Designing a minibinder against a phage transglycosylase

The target is a transglycosylase, or possibly one domain of it, from an unclassified Caudoviricetes phage.

Target sequence: MKRVKKTKLMTKKKNKLNNQPKKESTQTFKVNCDHCEHKFDLTSKQIISKHIEKGVEWRFFECPKCHYRFTTYVGNKEIENLIRFRNTCRAKMKQELQKGAAANQNTYHSYRIQDEQAGHKISGLMAKLKKEINIEKREKEWVSI

Starting binder, 63 residues: MTKEELFKIAKEFLAKDYISDTLIRQALKSAKSKDEFYQLLAFLFGEDYEDVKDFFEERLKER

Predicted complex (target, then binder):
């Protein structure tokens, strides 16, 4: 594989797409805890990632009042690969739509089906992982009333 | 209505069991606008905002 192509891929097109600095680390969302109704501010510092066992990652945020943990991701390498595949399918669908009248409907539909099938596979794998790690117990581990 | 449509599209985007329906509905309840909902989803799931927006806007056109 040619080294030059890897280096160029580090430079994403959207890095300088507007005049503003990236806002990713300072953005705050006002959320309601669905477990205890507490209102709080959510920032990136509150997204926690833990490795549960070999290859399994759990990401969540925690309500500051009741300590319920809201899962945003549970996955492993297989799930990561499927997510990457889905992103490829979606890029292909977008490219086809950009052709307007020249779009090939069979090509678009084929990638849409593949994206949906990968989603179903992720659902099965993720449900199995959540059961294996007892996600419900982990989400409630520190809950107070 | 628009919130129910956004919920269904979020399930398509993320896959059915990726997150609980409760978290998606919490995000819908917390967001002040459609665009803020896209930002919140991108933030929560480590996705690119433009990818989320493009996906949702194309699906909304179909409806």
């Amino acid at each position: 594989m040619k080294r030059v192509k890897k280096t160029k891929l580090m430079t994403k097109k959207k890095n300088k797409l507007n005049n503003q600095p990236k806002k990713e680390s300072t953005q705050t969302f006002k959320v309601n805890c669905d477990h205890c109704e507490h209102k709080f501010d959510l920032t990136s510092k509150q997204i926690i990632s833990k490795h549960i066992e070999k290859g399994v990652e759990w990401r969540f945020f925690e309500c500051p009042k009741c300590h319920y943990r809201f899962t945003t991701y549970v996955g492993n390498k297989e799930i990561e690969n499927l997510i990457r595949f889905r992103n490829t399918c979606r890029a292909k669908m977008k490219q086809e739509l950009q052709k307007g009248a020249a779009a090939n409907q069979n090509t678009y539909h084929s990638y849409r089906i593949q994206d949906e099938q990968a989603g179903h596979k992720i659902s099965g794998l993720m449900a199995k992982l959540k059961k294996e790690i007892n996600i419900e117990k982990r989400e409630k581990e520190w809950v107070s009333i | 209505m628009t919130k129910e449509e956004l919920f269904k599209i979020a399930k398509e985007f993320l896959a059915k069991d990726y997150i609980s329906d409760t978290l998606i509905r919490q995000a819908l309840k917390s967001a002040k606008s459609k665009d803020e909902f896209y930002q919140l989803l991108a933030f929560l799931f480590g996705e690119d905002y433009e990818d989320v927006k493009d996906f949702f806007e194309e699906r909304l056109k179909e409806r």

The site spans target strands carrying F29, F61, T72 and Y73 and target helices carrying R86, R90, R112, S123, M126 and K130. Every structure and outcome here is computed, with nothing measured in an assay. Each variant makes swaps in the template, the best binder so far, and is compared with it. A variant is carried forward only if it comes out ahead.

Q: What does L44→V do in the binder's helix 3?

A: It underperforms in silico. Leucine only grazes target L42, F61 and T72, while valine rests against F29 and T72. The firmer contact does not explain the loss, though valine's branched side chain may suit a helix less well.

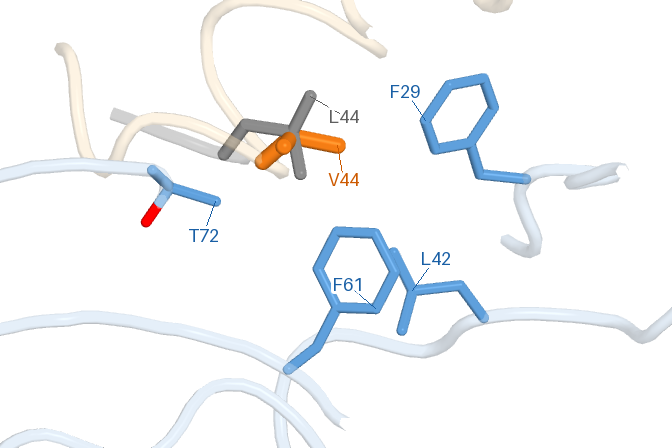
L44→V near target F29, L42, F61 and T72, with the old side chain gray, the new one orange and target residues blue. In every panel, a dashed line is a polar contact in that particular model; the description keeps to bonds found in a majority of the models.

Q: What about F43→M, next door?

A: Computed binding goes up, and this becomes the template. Phenylalanine lies against target F29, L42, T43, S44 and I47, and methionine keeps F29, T43 and S44. Since no contact is gained, the flexible chain may simply fit more comfortably than the rigid ring.

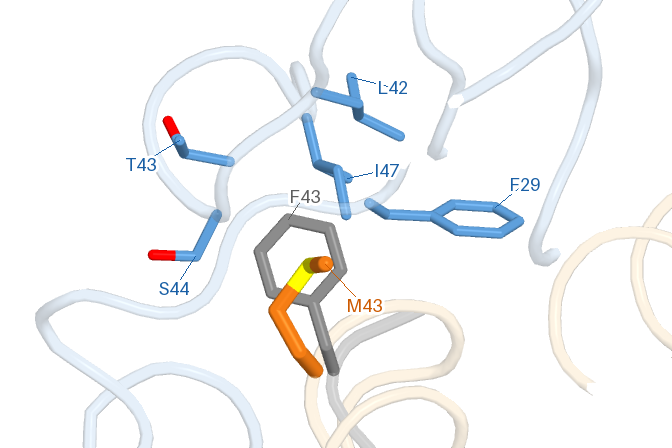
F43→M with target F29, L42, T43, S44 and I47.

Q: How does F13→V in helix 1 fare together with L44→M?

A: The pair comes out far behind in the prediction. Valine keeps a backbone hydrogen bond to target R90 but loses the ring's packing there and the bond to R86. Methionine leaves target F29 for L42, F61 and T72, and the binder shifts. Either swap could be responsible.

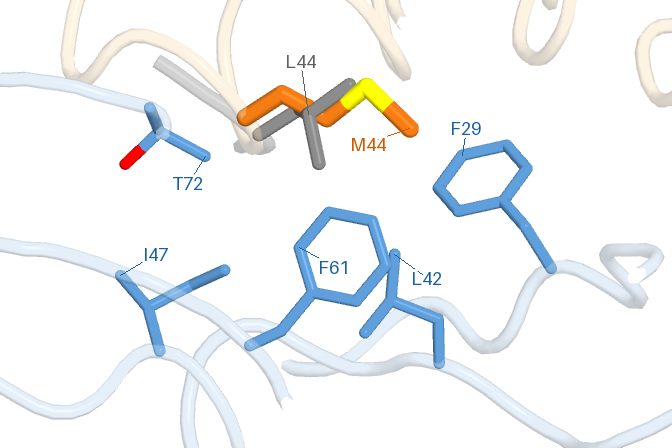
L44→M with target F29, L42, I47, F61 and T72.

Q: What follows from K16→Y in the loop after helix 1, plus I19→E in helix 2?

A: This variant is predicted to bind more tightly and becomes the template. Lysine merely brushed target S123, whereas tyrosine packs against Y73 and M126 and makes a backbone hydrogen bond to S123. Glutamate adds a salt bridge to target K130 where isoleucine had no lasting contact, though it also nears the negative E136. Both nonpolar packing and charge pairing may help.

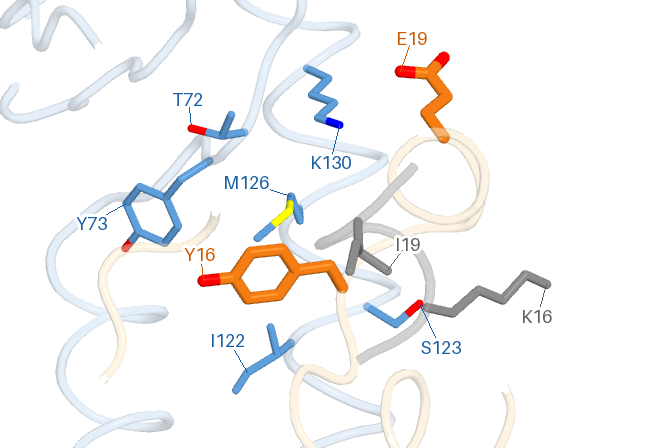
K16→Y and I19→E with target Y73, S123, M126 and K130.

Q: What if E12→I, Y16→R, D17→L and E19→A change helix 1, the loop and helix 2 together?

A: Computed binding drops sharply. Isoleucine retains the backbone bond to target R86, but arginine leaves Y73 and M126 for H120. Leucine and alanine cannot keep the salt bridges to target K130. Losing both the ring and the acids probably weakens the loop's hold.

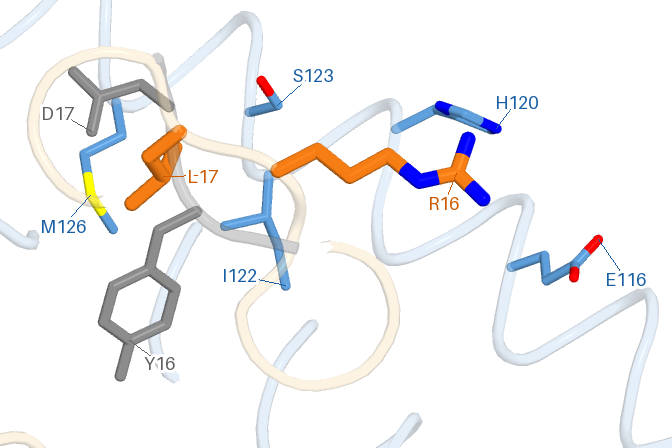
Y16→R and D17→L with target H120, I122, S123 and M126, the old binder laid onto the new pose.

Q: How does A27→I in helix 2 compare?

A: It underperforms badly in silico. Alanine sits against target F29, but isoleucine finds no stable partner. The binder moves, and its Y16 loses target Y73. There seems to be room here for only a small side chain.

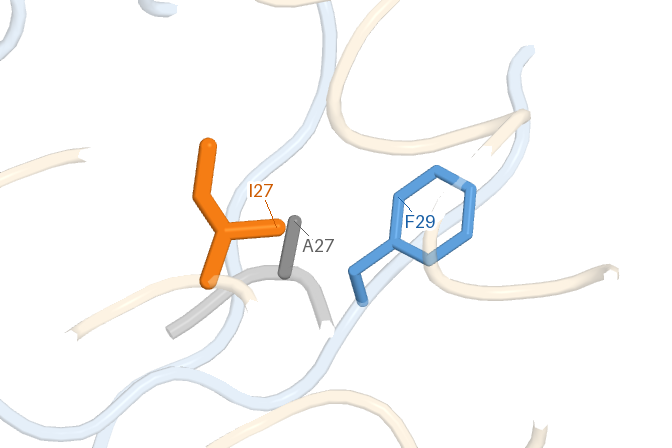
A27→I beside target F29.

Q: What do L14→S, A15→Q, M43→R and F55→T do, spread from helix 1 to helix 4?

A: The variant falls far behind in the prediction, and the binder cannot be placed reliably. In the template, L14's backbone bonds to target R86, while A15, M43 and F55 rest on G119, the F29 patch and R90, respectively. Making them all polar may disrupt both interface and fold.

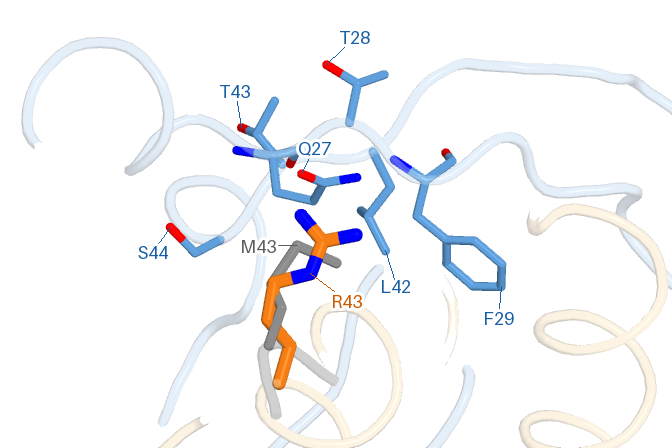
M43→R near target F29, L42, T43 and S44, the variant laid onto the earlier design's pose.

Q: What is the effect of L40→S in helix 3?

A: The binder is predicted to bind more weakly. Leucine covers target F29, while the small, polar serine hardly reaches it or Q27. The binder's distant loop also loses backbone bonds to target S123. Nonpolar contact with the F29 ring appears to matter.

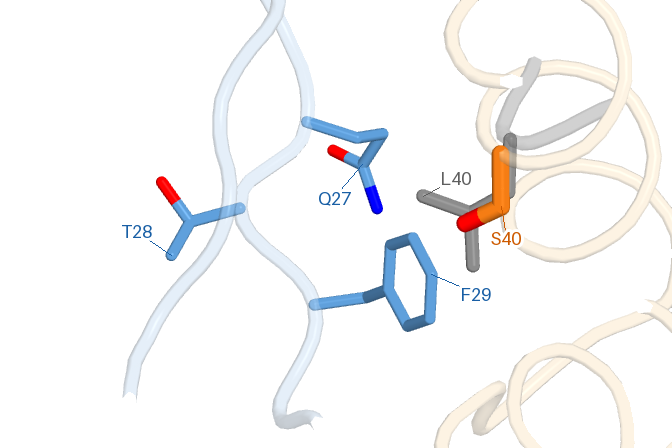
L40→S with target Q27, T28 and F29.

Q: How do E12→Q, F13→Y and E19→R fare with E58→Y in helix 4?

A: Computed binding goes down steeply. Positions 12, 13 and 58 still meet target R86, R90 and L97, respectively, although tyrosine 13 loses the backbone bond to R90. Arginine 19 gives up the salt bridge to the positive target K130. Charge reversal is a plausible cost, but it is not isolated.

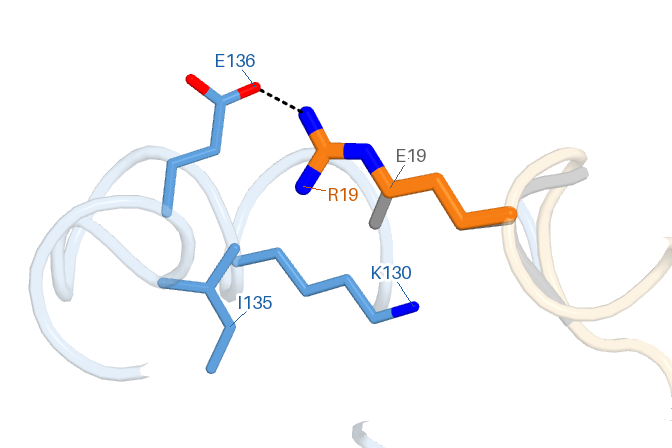
E19→R with target K130, I135 and E136.

Q: What happens with F45→L in helix 3?

A: It comes out well behind in the prediction. Phenylalanine packs against target T72, whereas leucine meets M1 instead. The binder shifts and its Y16 loses target Y73, suggesting that the broad ring helps seat it on the strands.

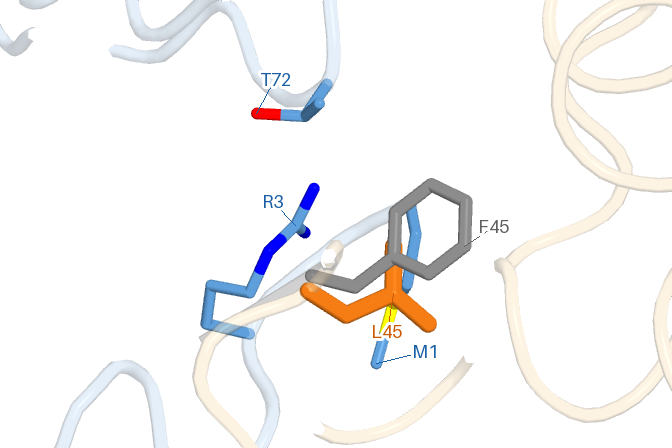
F45→L with target M1, R3 and T72.

Q: What comes of S30→Y, L40→I, F45→E and R59→H, across helices 2 to 4?

A: The combination underperforms heavily in silico and yields no trustworthy placement. The template's S30 bonds to the backbone of target K30, its S30 and L40 touch F29, its F45 meets T72, and its R59 lies by R112. Replacing the F45 ring with a charge is one suspect, given the F45→L result.

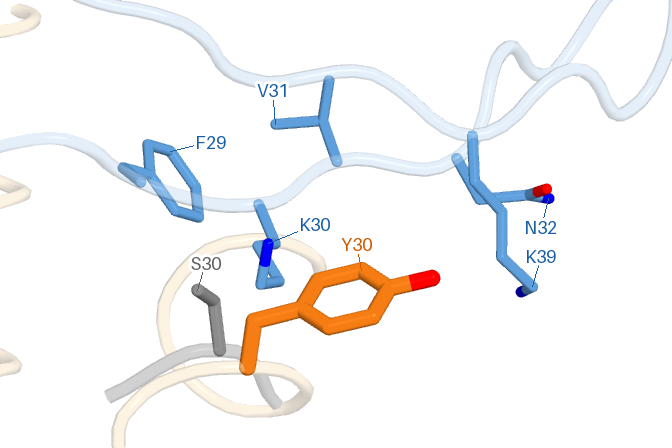
S30→Y with target F29, K30, V31 and N32.

Q: How about F13→A, Q26→I, L40→F and F55→W, which touch every helix?

A: This variant is predicted to bind much more weakly. Alanine loses the packing on target R90, which tryptophan 55 still touches. Isoleucine trades hydrogen bonds to target N32 and D34 for packing on V31, D34 and F70, and phenylalanine 40 extends from F29 to V31 and L42. The binder shifts, so the added bulk may displace it more than secure it.

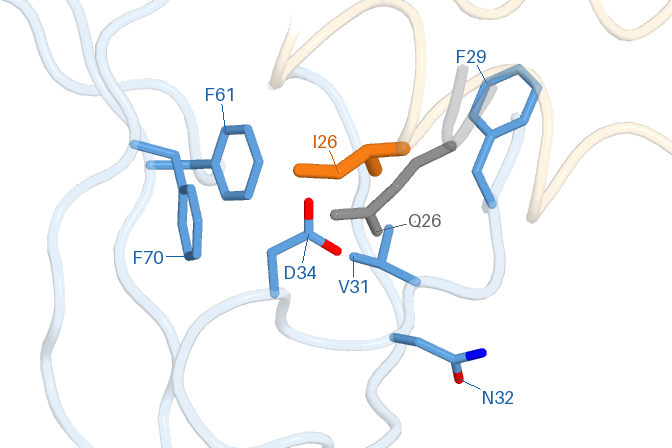
Q26→I with target V31, N32, D34 and F70.

Q: What results from F13→Y, Y16→M, L40→S and R59→Q?

A: Computed binding falls a long way. Tyrosine 13 preserves the contacts with target R86 and R90, and glutamine replaces a like-charge encounter with R112 by a hydrogen bond. However, methionine loses target Y73 and M126, and serine again slips off F29. The lost packing probably outweighs any electrostatic relief.

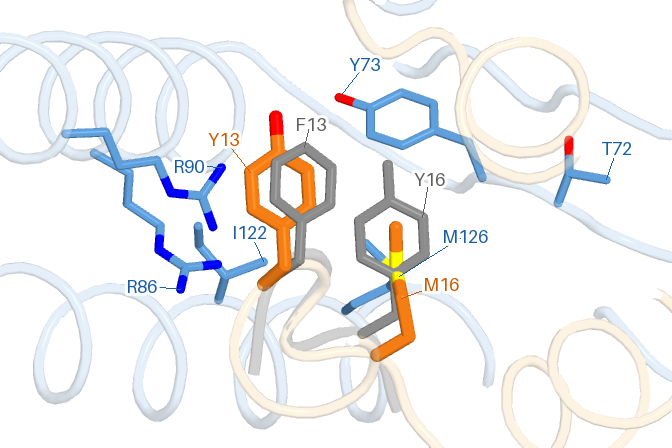
Y16→M and F13→Y with target Y73, R86, R90 and M126.

Q: Where do D17→E in the loop, L23→G in helix 2, and F55→V and E62→A in helix 4 leave the design?

A: They leave it far behind in the prediction. Glutamate 17 touches target S123 and M126 but misses aspartate's salt bridge to K130. Glycine exchanges packing on target F61 and T72 for a backbone bond to T71. Valine loses target R90, alanine loses Y108 and R112, and the binder moves. No single loss can be blamed.

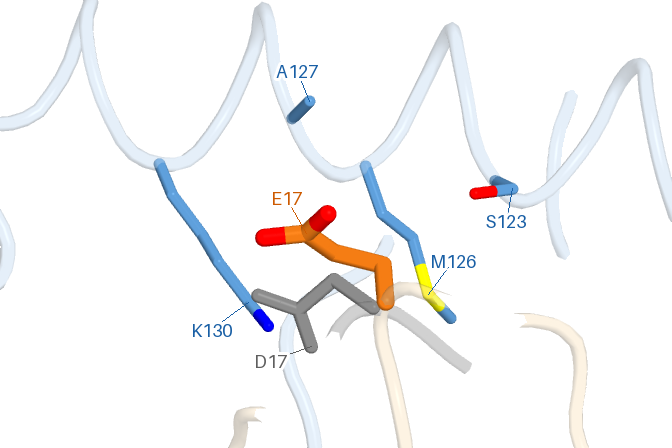
D17→E with target S123, M126, A127 and K130.

Q: What about A15→S in the loop, K34→E in helix 3, and L60→E and K61→A in helix 4?

A: The variant outperforms the template in silico and replaces it. Serine keeps alanine's contacts with target G119 and S123 and adds a hydrogen bond to R86. Position 61 gains a backbone bond to target K5, while 34 and 60 stay off the interface. The new bonds may help, as may a more negative binder facing a basic target. The gain comes even though binder E19 loses its salt bridge to target K130.

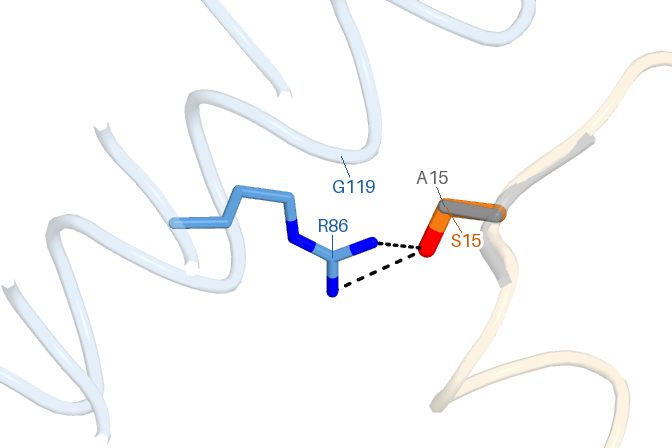
A15→S with target R86 and G119.

Q: What does R63→Q do at the binder's C-terminus?

A: Computed binding is essentially unchanged, and the template stays. Arginine only skims target K5 and glutamine makes no lasting contact, so this position seems to contribute little.

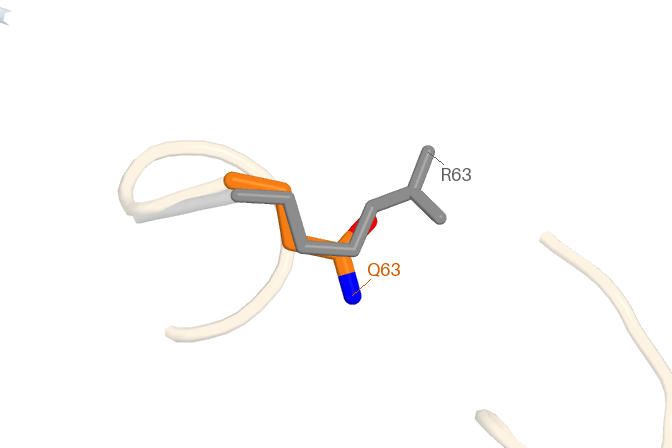
R63→Q, with no target residue close enough to draw.

Q: How do F13→Y, E19→Y, M43→F and L44→N perform together?

A: They are predicted to bind far more weakly, with no dependable pose. In the template, F13 rests on target R90, E19 grazes K130, M43 covers the F29 patch and L44 meets F61. Undoing the earlier methionine swap and putting a polar group beside it could both hurt.

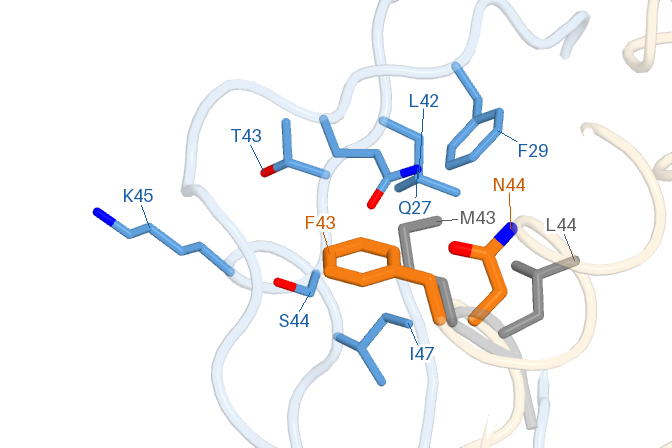
M43→F and L44→N near target F29, L42, T43 and S44, the variant laid onto the earlier design's pose.

Q: What happens when D17→G is paired with L23→W?

A: The pair comes out behind in the prediction. Glycine gives up packing on target M126, A127 and K130, along with the K130 salt bridge. Tryptophan keeps target F61 and exchanges T72 for V31 and F70. Binder E19 regains its bridge to target K130, which apparently does not compensate.

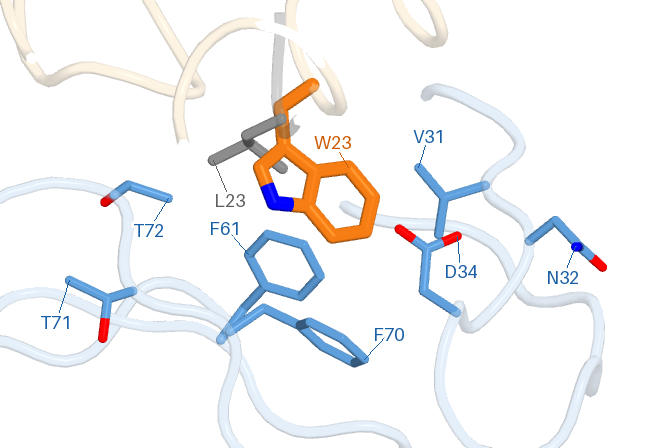
L23→W with target V31, F61, F70 and T72.

Q: What is the effect of E19→D, G46→K in the loop after helix 3, A61→G and E62→Q?

A: Computed binding goes down greatly. Aspartate, like glutamate, only brushes target K130, and lysine presses against the target's positive R59. Positions 61 and 62 lose their backbone bonds to target K5, and glutamine trades the R112 salt bridge for hydrogen bonds to Y108 and R112. The binder shifts, possibly because of poorer charge matching and a looser helix end.

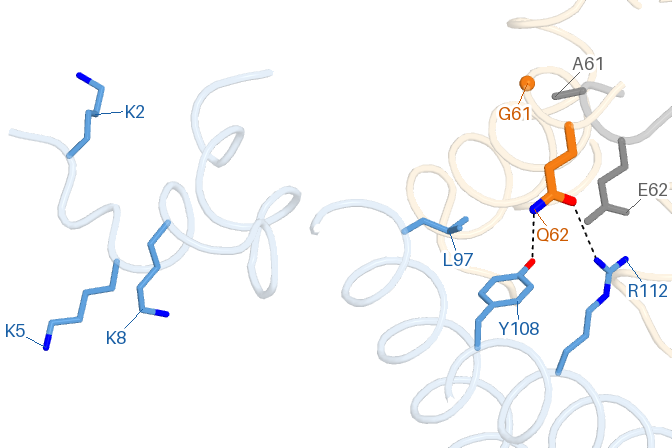
E62→Q and A61→G with target K5, Y108 and R112.

The best design carries A15→S, K16→Y, I19→E, K34→E, F43→M, L60→E and K61→A. It is predicted to bind much more tightly than the start, with a confidently modelled interface.

Final sequence: MTKEELFKIAKEFLSYDYESDTLIRQALKSAKSEDEFYQLLAMLFGEDYEDVKDFFEEREAER

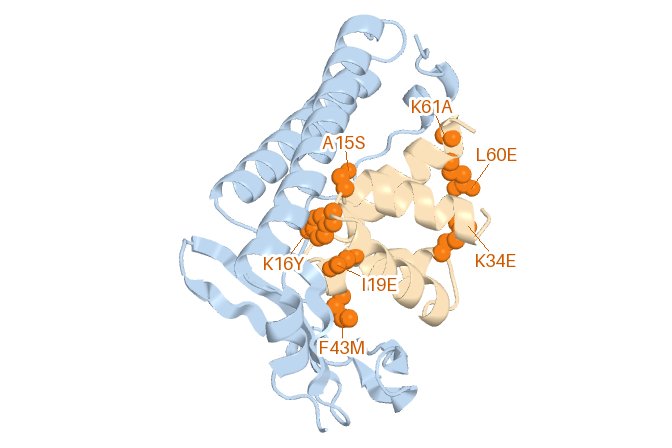
The final complex, with the target pale blue, the binder pale orange and side chains that differ from the start as orange spheres.

On the target's strands, the predictions favor well-fitted nonpolar side chains. Single swaps support a small A27, leucine at 40 and flexible M43 around target F29, leucine at 44 by F61, and the F45 ring on T72. Binder L23 also packs here, while Q26 and S30 bond to the target's backbone.

On the target's helices, the evidence comes from combined swaps and is less certain. The predictions favor binder F13 and F55 against target R90, a small hydrogen-bonding S15 by R86, and aromatic Y16 against Y73 and M126. They also favor acidic D17 and E62 paired with target K130 and R112.

The predictions argue against extra bulk at 27, a small polar residue at 40, valine at 44 and losing the ring at 45. More tentatively, they disfavor removing those acids or placing positive charges beside the target's lysines and arginines.